Client: The surface my nanobody covers is a patch of helices, strands and connecting loop on antibiotic biosynthesis monooxygenase from Geodermatophilus obscurus.

The target sequence is: MSFIQIVEMRSRDIEELEALYEKWERATEGTATLRRSILTRDRSDPHQVTVIAFFDSYEAAMQNSRLPETTALAEKAAALAEGPLAFRDLDVLDEHPGTTRVSP

The starting nanobody is: EVQLVESGGGLVQAGESLRLSCAASGSISDFFQIGWYRQPPGKQREGVAAILGSGFTNYAESVKGRFAISKANAKNTVYLQMNSLRPEDTAVYYCKVYSPSGNYWGQGTQVTVSS

This is the structural model for those sequences.
Amino acid sequence: MSFIQIVEMRSRDIEELEALYEKWERATEGTATLRRSILTRDRSDPHQVTVIAFFDSYEAAMQNSRLPETTALAEKAAALAEGPLAFRDLDVLDEHPGTTRVSP
Amino acid sequence: EVQLVESGGGLVQAGESLRLSCAASGSISDFFQIGWYRQPPGKQREGVAAILGSGFTNYAESVKGRFAISKANAKNTVYLQMNSLRPEDTAVYYCKVYSPSGNYWGQGTQVTVSS
């Protein structure tokens, strides 16, 4: 069952967070456990940051969470955050591609 | 399954200190984050302080410099030292463990700070 982890945090250091997550993505590129990650900023509260990470399963996400690169990311993100990170572990029940798919 | 029990809450006057404890029924040596959260009267739950598996700590801006989180591994217990308490710190305080086996919440302990 596909799995999504959502990580929420408050931070005033968004550029540093962007660089940190970009570095982590490059460092974990090619690992079979991470399919995609998305870094976002709330439109109404620009210090509210949300990361959405996609995995093939909960087990794949737990393998990723134990990587040294991910452990280092968690510490560095916490240093840029104001307070605890919030984690939501989500099983994907259904997924619809959308009707606006574009082919070249 | 890990059960978490908070204790150490009570009624205090502004400027006083309290120390909250969160005792775990099972081992909490393998965890991603342990945090303290609070729910003020009529408000949503908010994050207060966290300690990561590495020992790194961080704090909400409103409590930085006044609160300190720590963990006693031998006792399977996490603490929140709360100094210079203010009426706005009045809330039910919860501990939460995020680990490979899941997310676990305690039942909460009431802290009331009177002026």
């Amino acid at each position: 069952m596909s799995f999504i982890q959502i990580v929420e945090m408050r931070s005033r250091d968004i550029e540093e967070l962007e660089a940190l997550y970009e570095k982590w993505e490059r460092a974990t590129e090619g690992t079979a456990t991470l399919r995609r990650s998305i870094l976002t900023r709330d439109r109404s509260d620009p210090h509210q940051v949300t990361v959405i990470a996609f995995f093939d399963s909960y087990e794949a996400a737990m393998q990723n969470s134990r990587l040294p690169e991910t452990t280092a990311l968690a510490e560095k993100a916490a240093a840029l955050a104001e307070g605890p990170l919030a984690f939501r572990d989500l099983d994907v029940l259904d997924e619809h591609p959308g009707t606006t798919r574009v082919s070249p | 399954e890990v059960q978490l029990v908070e204790s150490g809450g009570g009624l205090v006057q502004a400027g006083e200190s309290l120390r909250l404890s969160c005792a775990a029924s099972g081992s909490i040596s393998d965890f991603f984050q342990i945090g303290w959260y609070r729910q003020p009267p009529g408000k949503q739950r908010e994050g207060v302080a966290a300690i990561l598996g590495s020992g790194f700590t961080n704090y909400a801006e409103s409590v930085k410099g006044r609160f300190a989180i720590s963990k006693a591994n031998a006792k399977n217990t996490v603490y929140l030292q709360m100094n210079s308490l203010r009426p706005e710190d009045t809330a039910v305080y919860y501990c939460k463990v995020y680990s490979p086996s899941g997310n676990y919440w305690g039942q909460g302990t009431q802290v009331t700070v009177s002026s």

Consultant: Every structure and binding verdict here is computed, not measured. Numbering is sequential along each chain, without an antibody scheme. Each step changes the baseline, meaning the best nanobody so far.

Client: Are Gln33Met, Pro100Asp and Asn103His together an upgrade for binding?

Consultant: No, a predicted downgrade. Asp100 gains a salt bridge to target Arg66, and His103 a hydrogen bond to target Asp89. But Met33 cannot keep glutamine's hydrogen bond to the target's Leu85 backbone, and binder Phe32 loses its helix contacts. Those losses may outweigh the gains.

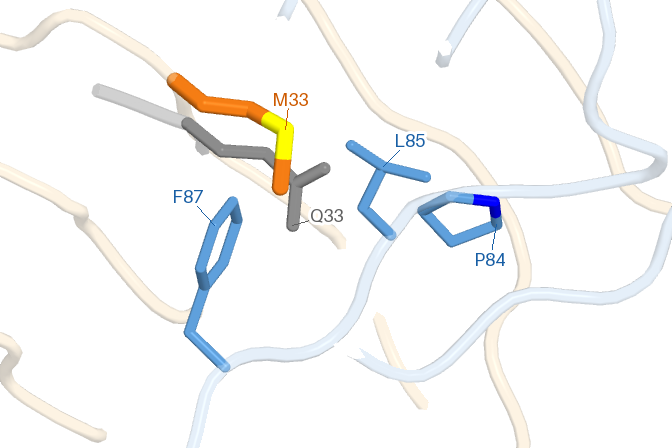
Gln33Met beside target Pro84, Leu85 and Phe87, with the old side chain gray, the new orange and the target blue. Only one of the repeated predictions is pictured each time, with dashes for its possible hydrogen bonds; a bond that most other predictions lack is treated as absent in the text.

Client: Weaker or stronger with Leu52Ile, Phe56Ile and Ser101Gly?

Consultant: Stronger, as modelled, so this becomes the baseline. Both CDR2 isoleucines rest against target Glu75 and Ala78, giving up Ala74 and Ala79. Compact, branched side chains may suit this alanine-rich helix. Position 101 makes no lasting contact either way.

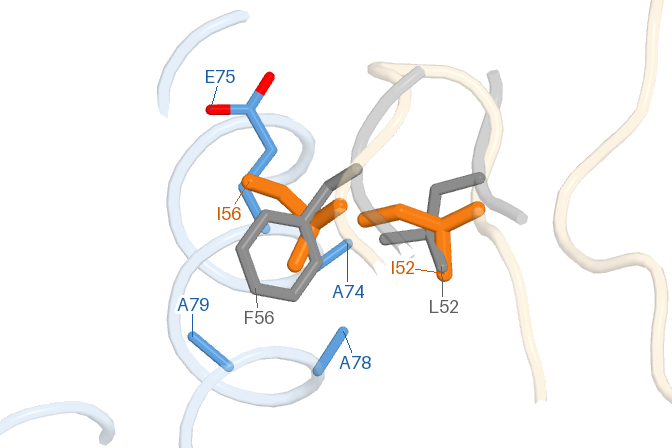
Phe56Ile and Leu52Ile beside target Ala74, Glu75, Ala78 and Ala79.

Client: Do Ser54Val and Tyr98Trp favour or disfavour binding?

Consultant: They are predicted to disfavour it. Val54 still meets target Glu75. Trp98 keeps target Phe87 but loses tyrosine's hydrogen bonds to target Gln5 and Asp89, the likelier cost.

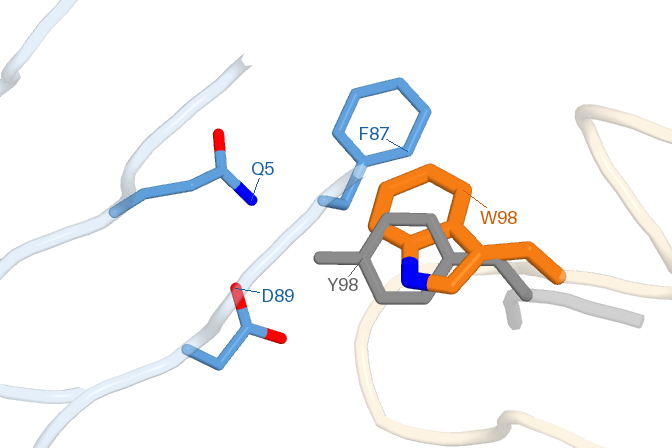
Tyr98Trp beside target Gln5, Phe87 and Asp89.

Client: With Phe32Ile and Asn103Gly, would you call the binder stronger or weaker?

Consultant: Weaker, by prediction. Phe32 lies against target Met62 and Ser65, whereas the shorter Ile32 only grazes target Phe87, which may explain it. Gly103 gives up just a faint contact.

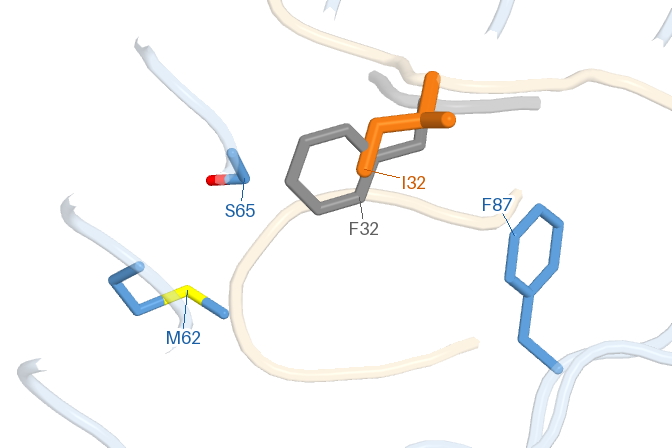
Phe32Ile with target Met62, Ser65 and Phe87.

Client: What's the likely effect of Ala50Ile and Asn58Leu?

Consultant: Likely a large loss in binding. Leu58 cannot make asparagine's hydrogen bonds to the target backbone at Ala78 and Gly83. Ile50 still touches target Pro84, but the pose shifts, perhaps to accommodate its bulk.

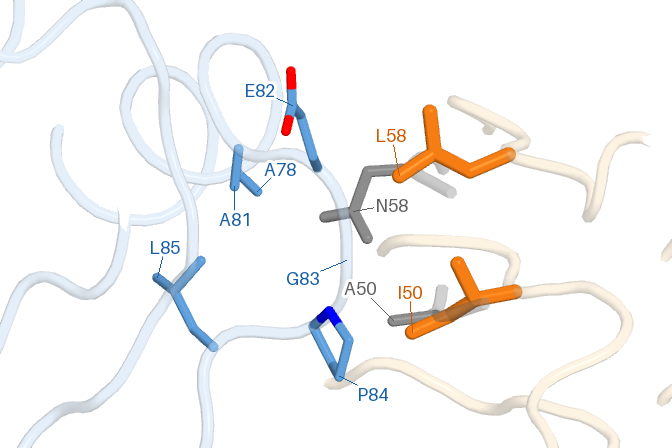
Asn58Leu and Ala50Ile beside target Ala78, Gly83 and Pro84.

Client: Are Asn58Thr and Tyr98Leu an upgrade?

Consultant: No, a steep predicted downgrade, with no trustworthy placement on the target. Both changes remove hydrogen-bonding side chains from the baseline, so two anchors may fail at once.

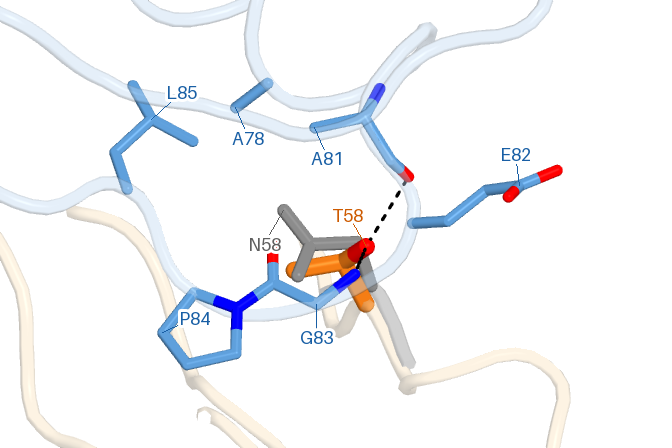
Asn58Thr with target Ala78, Ala81 and Gly83.

Client: Weaker or stronger with Ala50Gly and Tyr59His?

Consultant: Predicted stronger, and both carry forward. Gly50 only brushes target Pro84, where alanine sat against it, and His59 keeps the backbone-to-backbone hydrogen bond with target Gly83. Extra room for the loop might help, but the contacts don't explain the gain.

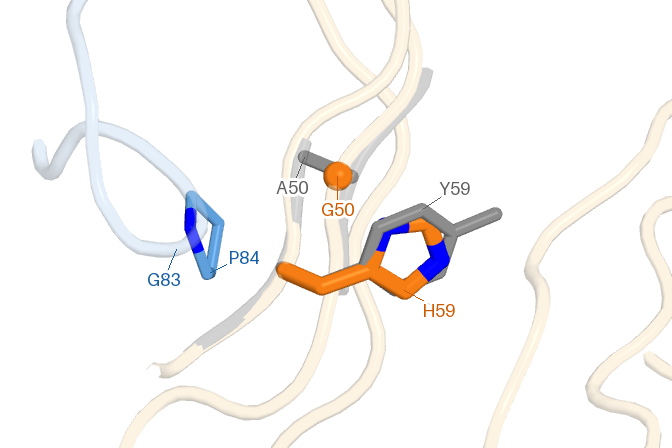
Tyr59His and Ala50Gly beside target Gly83 and Pro84.

Client: Do Asn58Val and Tyr98Phe favour binding?

Consultant: They strongly disfavour it in the model. Val58 still touches target Ala78 and Gly83, and Phe98 target Phe87, but both positions lose their hydrogen bonds. Nonpolar contact seems a poor substitute.

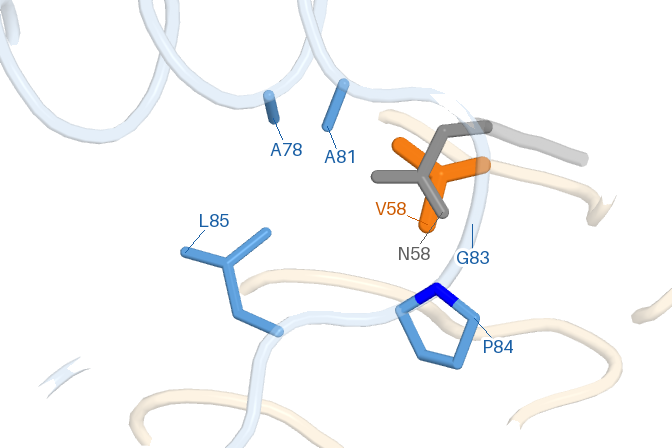
Asn58Val beside target Ala78, Gly83 and Pro84.

Client: Would Gly50Ile and Ser54Arg make a stronger or weaker binder?

Consultant: Far weaker, by prediction, and no reliable pose emerges. Isoleucine may crowd target Pro84, while arginine replaces a small serine that hydrogen-bonds to target Glu75.

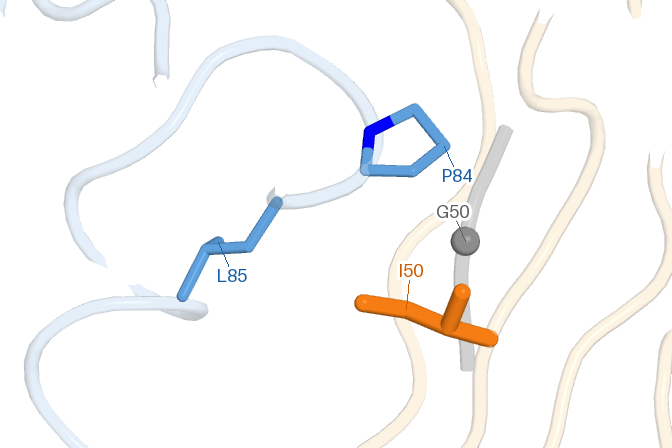
Gly50Ile near target Pro84 and Leu85.

Client: What's the likely effect of Gly50Ala and Ile56Lys?

Consultant: Likely a large loss. Ala50 regains target Pro84, but Lys56 only skims target Glu75, abandoning isoleucine's contacts with Ala78 and Ala79. That helix seems to want a nonpolar partner, despite its nearby negative charge.

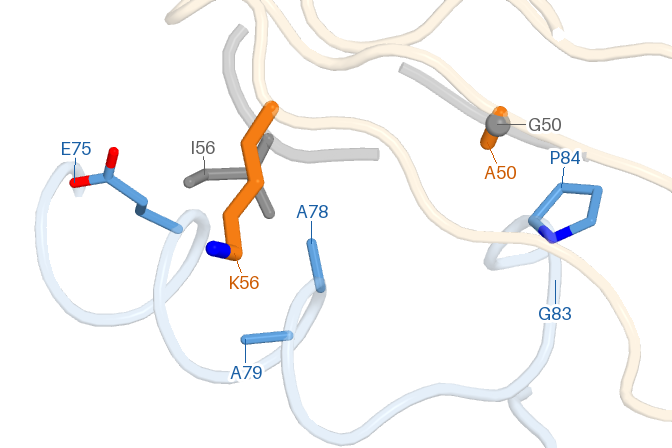
Ile56Lys and Gly50Ala with target Glu75, Ala78, Ala79 and Pro84.

Client: Are Gln33Leu, Gly35Glu and Gly50Asn an upgrade?

Consultant: No, a severe predicted downgrade, without a dependable pose. Leucine lacks the amide that bonds to the target's Leu85 backbone, and replacing the glycines may add crowding.

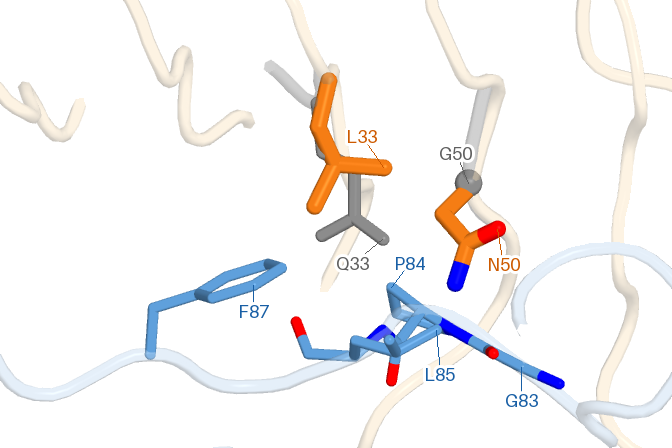
Gln33Leu and Gly50Asn, overlaid on the earlier pose, near target Pro84, Leu85 and Phe87.

Client: Weaker or stronger with Phe32Tyr and Pro100Phe?

Consultant: Stronger in the model, making this the baseline. Pro100 hardly reached target Tyr58, whereas Phe100 nestles among target Phe3, Tyr58, Ala61, Met62 and Ser65. Filling that largely hydrophobic patch probably helps. Tyr32 gives up target Ser65, while binder Gly101 gains a backbone hydrogen bond to target Asp89.

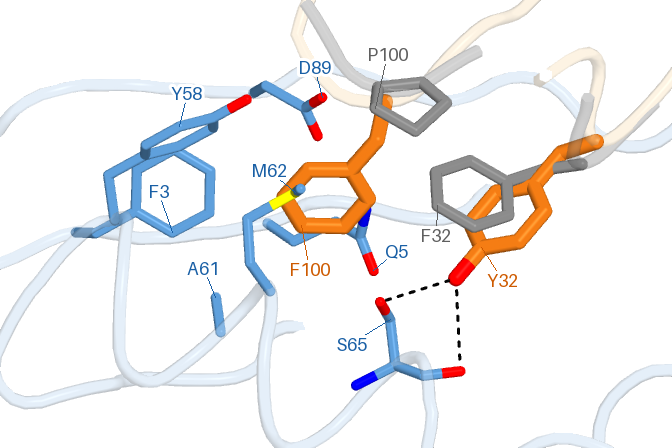
Pro100Phe and Phe32Tyr with target Phe3, Tyr58, Ala61, Met62 and Ser65.

Client: Do Tyr98Ala and Gly101Gln favour binding?

Consultant: They are expected to disfavour it. Ala98 loses the hydrogen bonds to target Gln5 and Asp89, and Gln101 the backbone bond to Asp89. Binder Tyr32 takes over bonding to both, which may soften the loss.

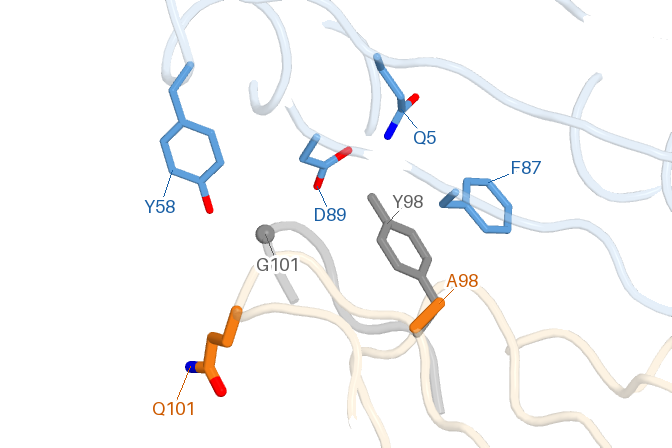
Tyr98Ala and Gly101Gln with target Gln5, Phe87 and Asp89.

Client: Would Tyr32Gln, Asn58His and Lys96Tyr give a stronger or weaker binder?

Consultant: A much weaker one, as computed. His58 keeps the hydrogen bond to target Gly83 but not to Ala78, suggesting a ring cannot bridge them as the amide does. Tyr96 gains a bond to the target's Phe87 backbone, and position 32 stays out of contact.

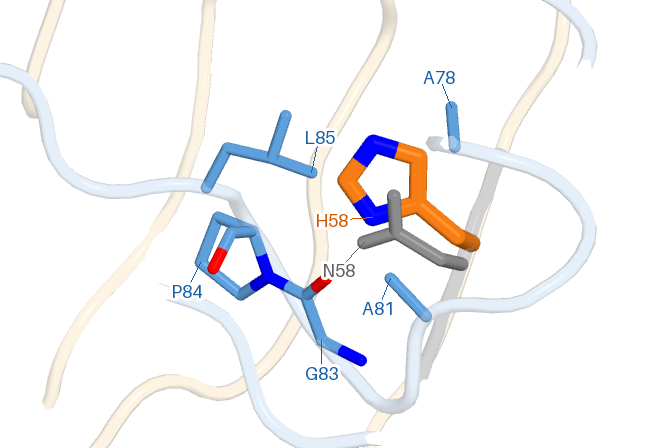
Asn58His beside target Ala78, Gly83 and Pro84.

Client: What's the likely effect of Tyr32Leu and Phe100Pro?

Consultant: Likely a loss. Proline vacates the hydrophobic patch, only grazing target Tyr58, and binder Gly101 loses its bond to target Asp89. Position 32 has no stable contact either way, which points to position 100.

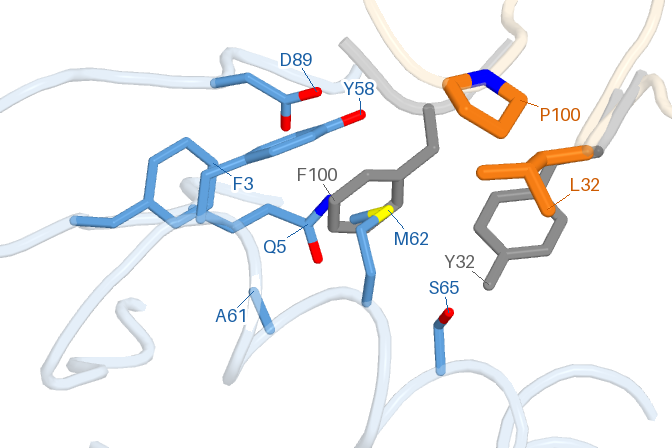
Phe100Pro and Tyr32Leu with target Phe3, Tyr58, Met62 and Asp89.

Client: Are Ile56Met, Gly102Asn and Asn103Glu an upgrade?

Consultant: No, a predicted downgrade. Met56 keeps isoleucine's helix contacts, and position 102 stays marginal. But binder Ser54 lets go of target Glu75, and Glu103 loses asparagine's hydrogen bond to the target's Phe87 backbone. Nearby target Asp89 may also repel it.

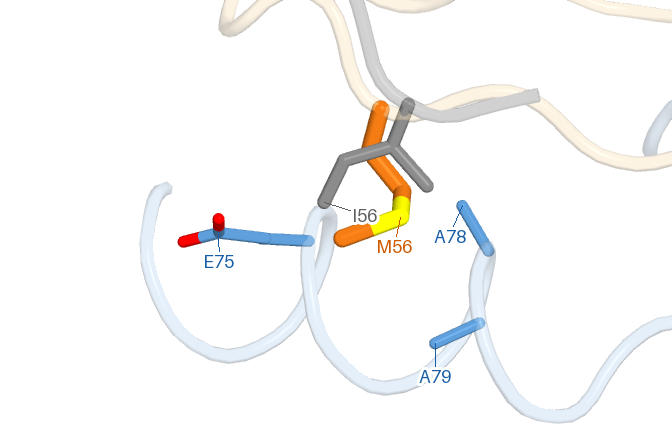
Ile56Met beside target Glu75, Ala78 and Ala79.

Client: Weaker or stronger with Gly50Leu and His59Arg?

Consultant: Predicted far weaker, with no convincing pose. Position 59 bonds to target Gly83 through its backbone, which arginine could also do, so I suspect leucine's bulk beside target Pro84.

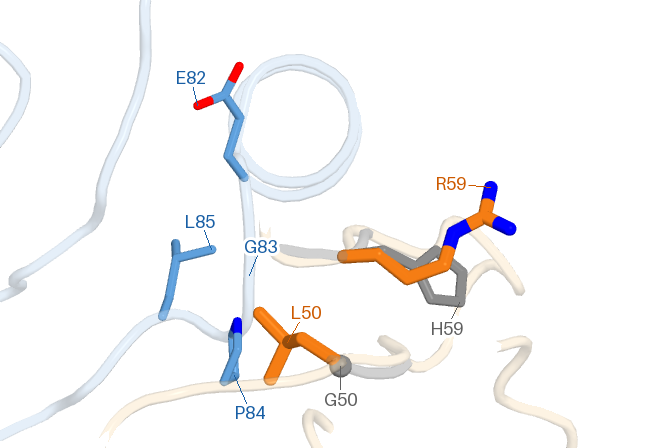
His59Arg and Gly50Leu, overlaid on the earlier pose, near target Gly83 and Pro84.

Client: Do Gly50Ala, His59Tyr and Phe100Pro favour binding?

Consultant: The prediction is strongly against them. Ala50 touches target Pro84 and Tyr59 keeps its backbone bond, but Pro100 retains only target Met62, and binder Tyr98 loses its bonds to target Gln5 and Asp89. The grip of CDR3 appears to loosen.

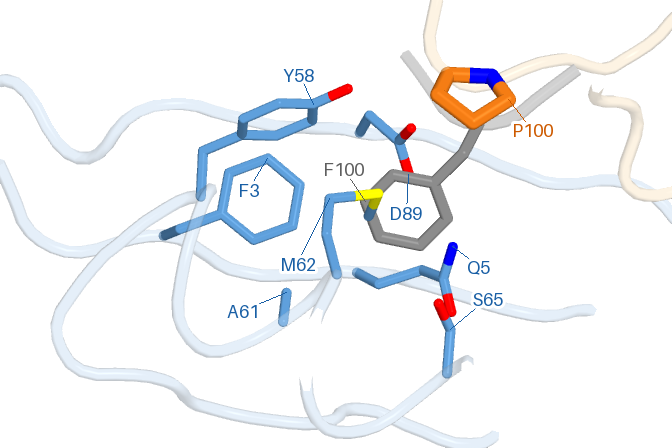
Phe100Pro with target Phe3, Tyr58, Met62 and Asp89.

Client: Would Gln33Asn, Asn58Tyr and Tyr98Asp make it stronger or weaker?

Consultant: Far weaker in the model, with no credible pose. Asn33 may fall short of target Leu85, the binder's Tyr58 may be too large for the target loop, and Asp98 would bring like charge toward target Asp89.

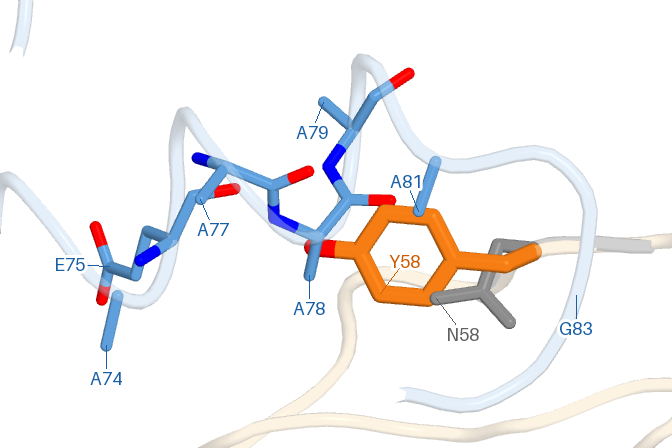
Asn58Tyr, overlaid on the earlier pose, near target Ala78, Ala81 and Gly83.

Client: Which design is best overall?

Consultant: The one carrying Phe32Tyr, Ala50Gly, Leu52Ile, Phe56Ile, Tyr59His, Pro100Phe and Ser101Gly. It is predicted to bind far better than the start, with a confidently modelled interface.

Its sequence is: EVQLVESGGGLVQAGESLRLSCAASGSISDFYQIGWYRQPPGKQREGVAGIIGSGITNHAESVKGRFAISKANAKNTVYLQMNSLRPEDTAVYYCKVYSFGGNYWGQGTQVTVSS

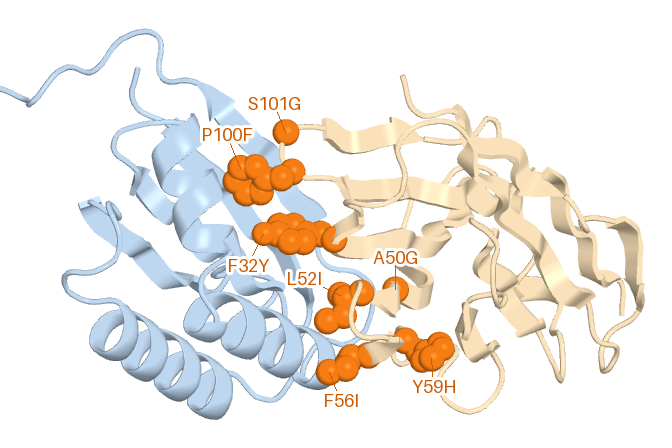
The final complex, with the target pale blue, the binder pale orange and side chains differing from the start as orange spheres.

Client: What does this target want from a binder?

Consultant: Since the changes come in groups, individual roles remain inferences. The predictions favour precise hydrogen bonds: binder Gln33 to the target's Leu85 backbone, Asn58 to its Ala78 and Gly83 backbone, and Tyr98 to its Gln5 and Asp89. Binder position 59 bonds to target Gly83 through its backbone, as does Gly101 to target Asp89.

Around these, they favour isoleucines at binder 52 and 56 against the target's alanine-rich helix, a small polar Ser54 by target Glu75, and an aromatic ring at 100 in the patch around target Phe3, Tyr58 and Met62. Binder position 50 fares best as glycine. Avoid bulk there, charge at 56, and replacing Gln33, Asn58 or Tyr98, even with close chemical relatives.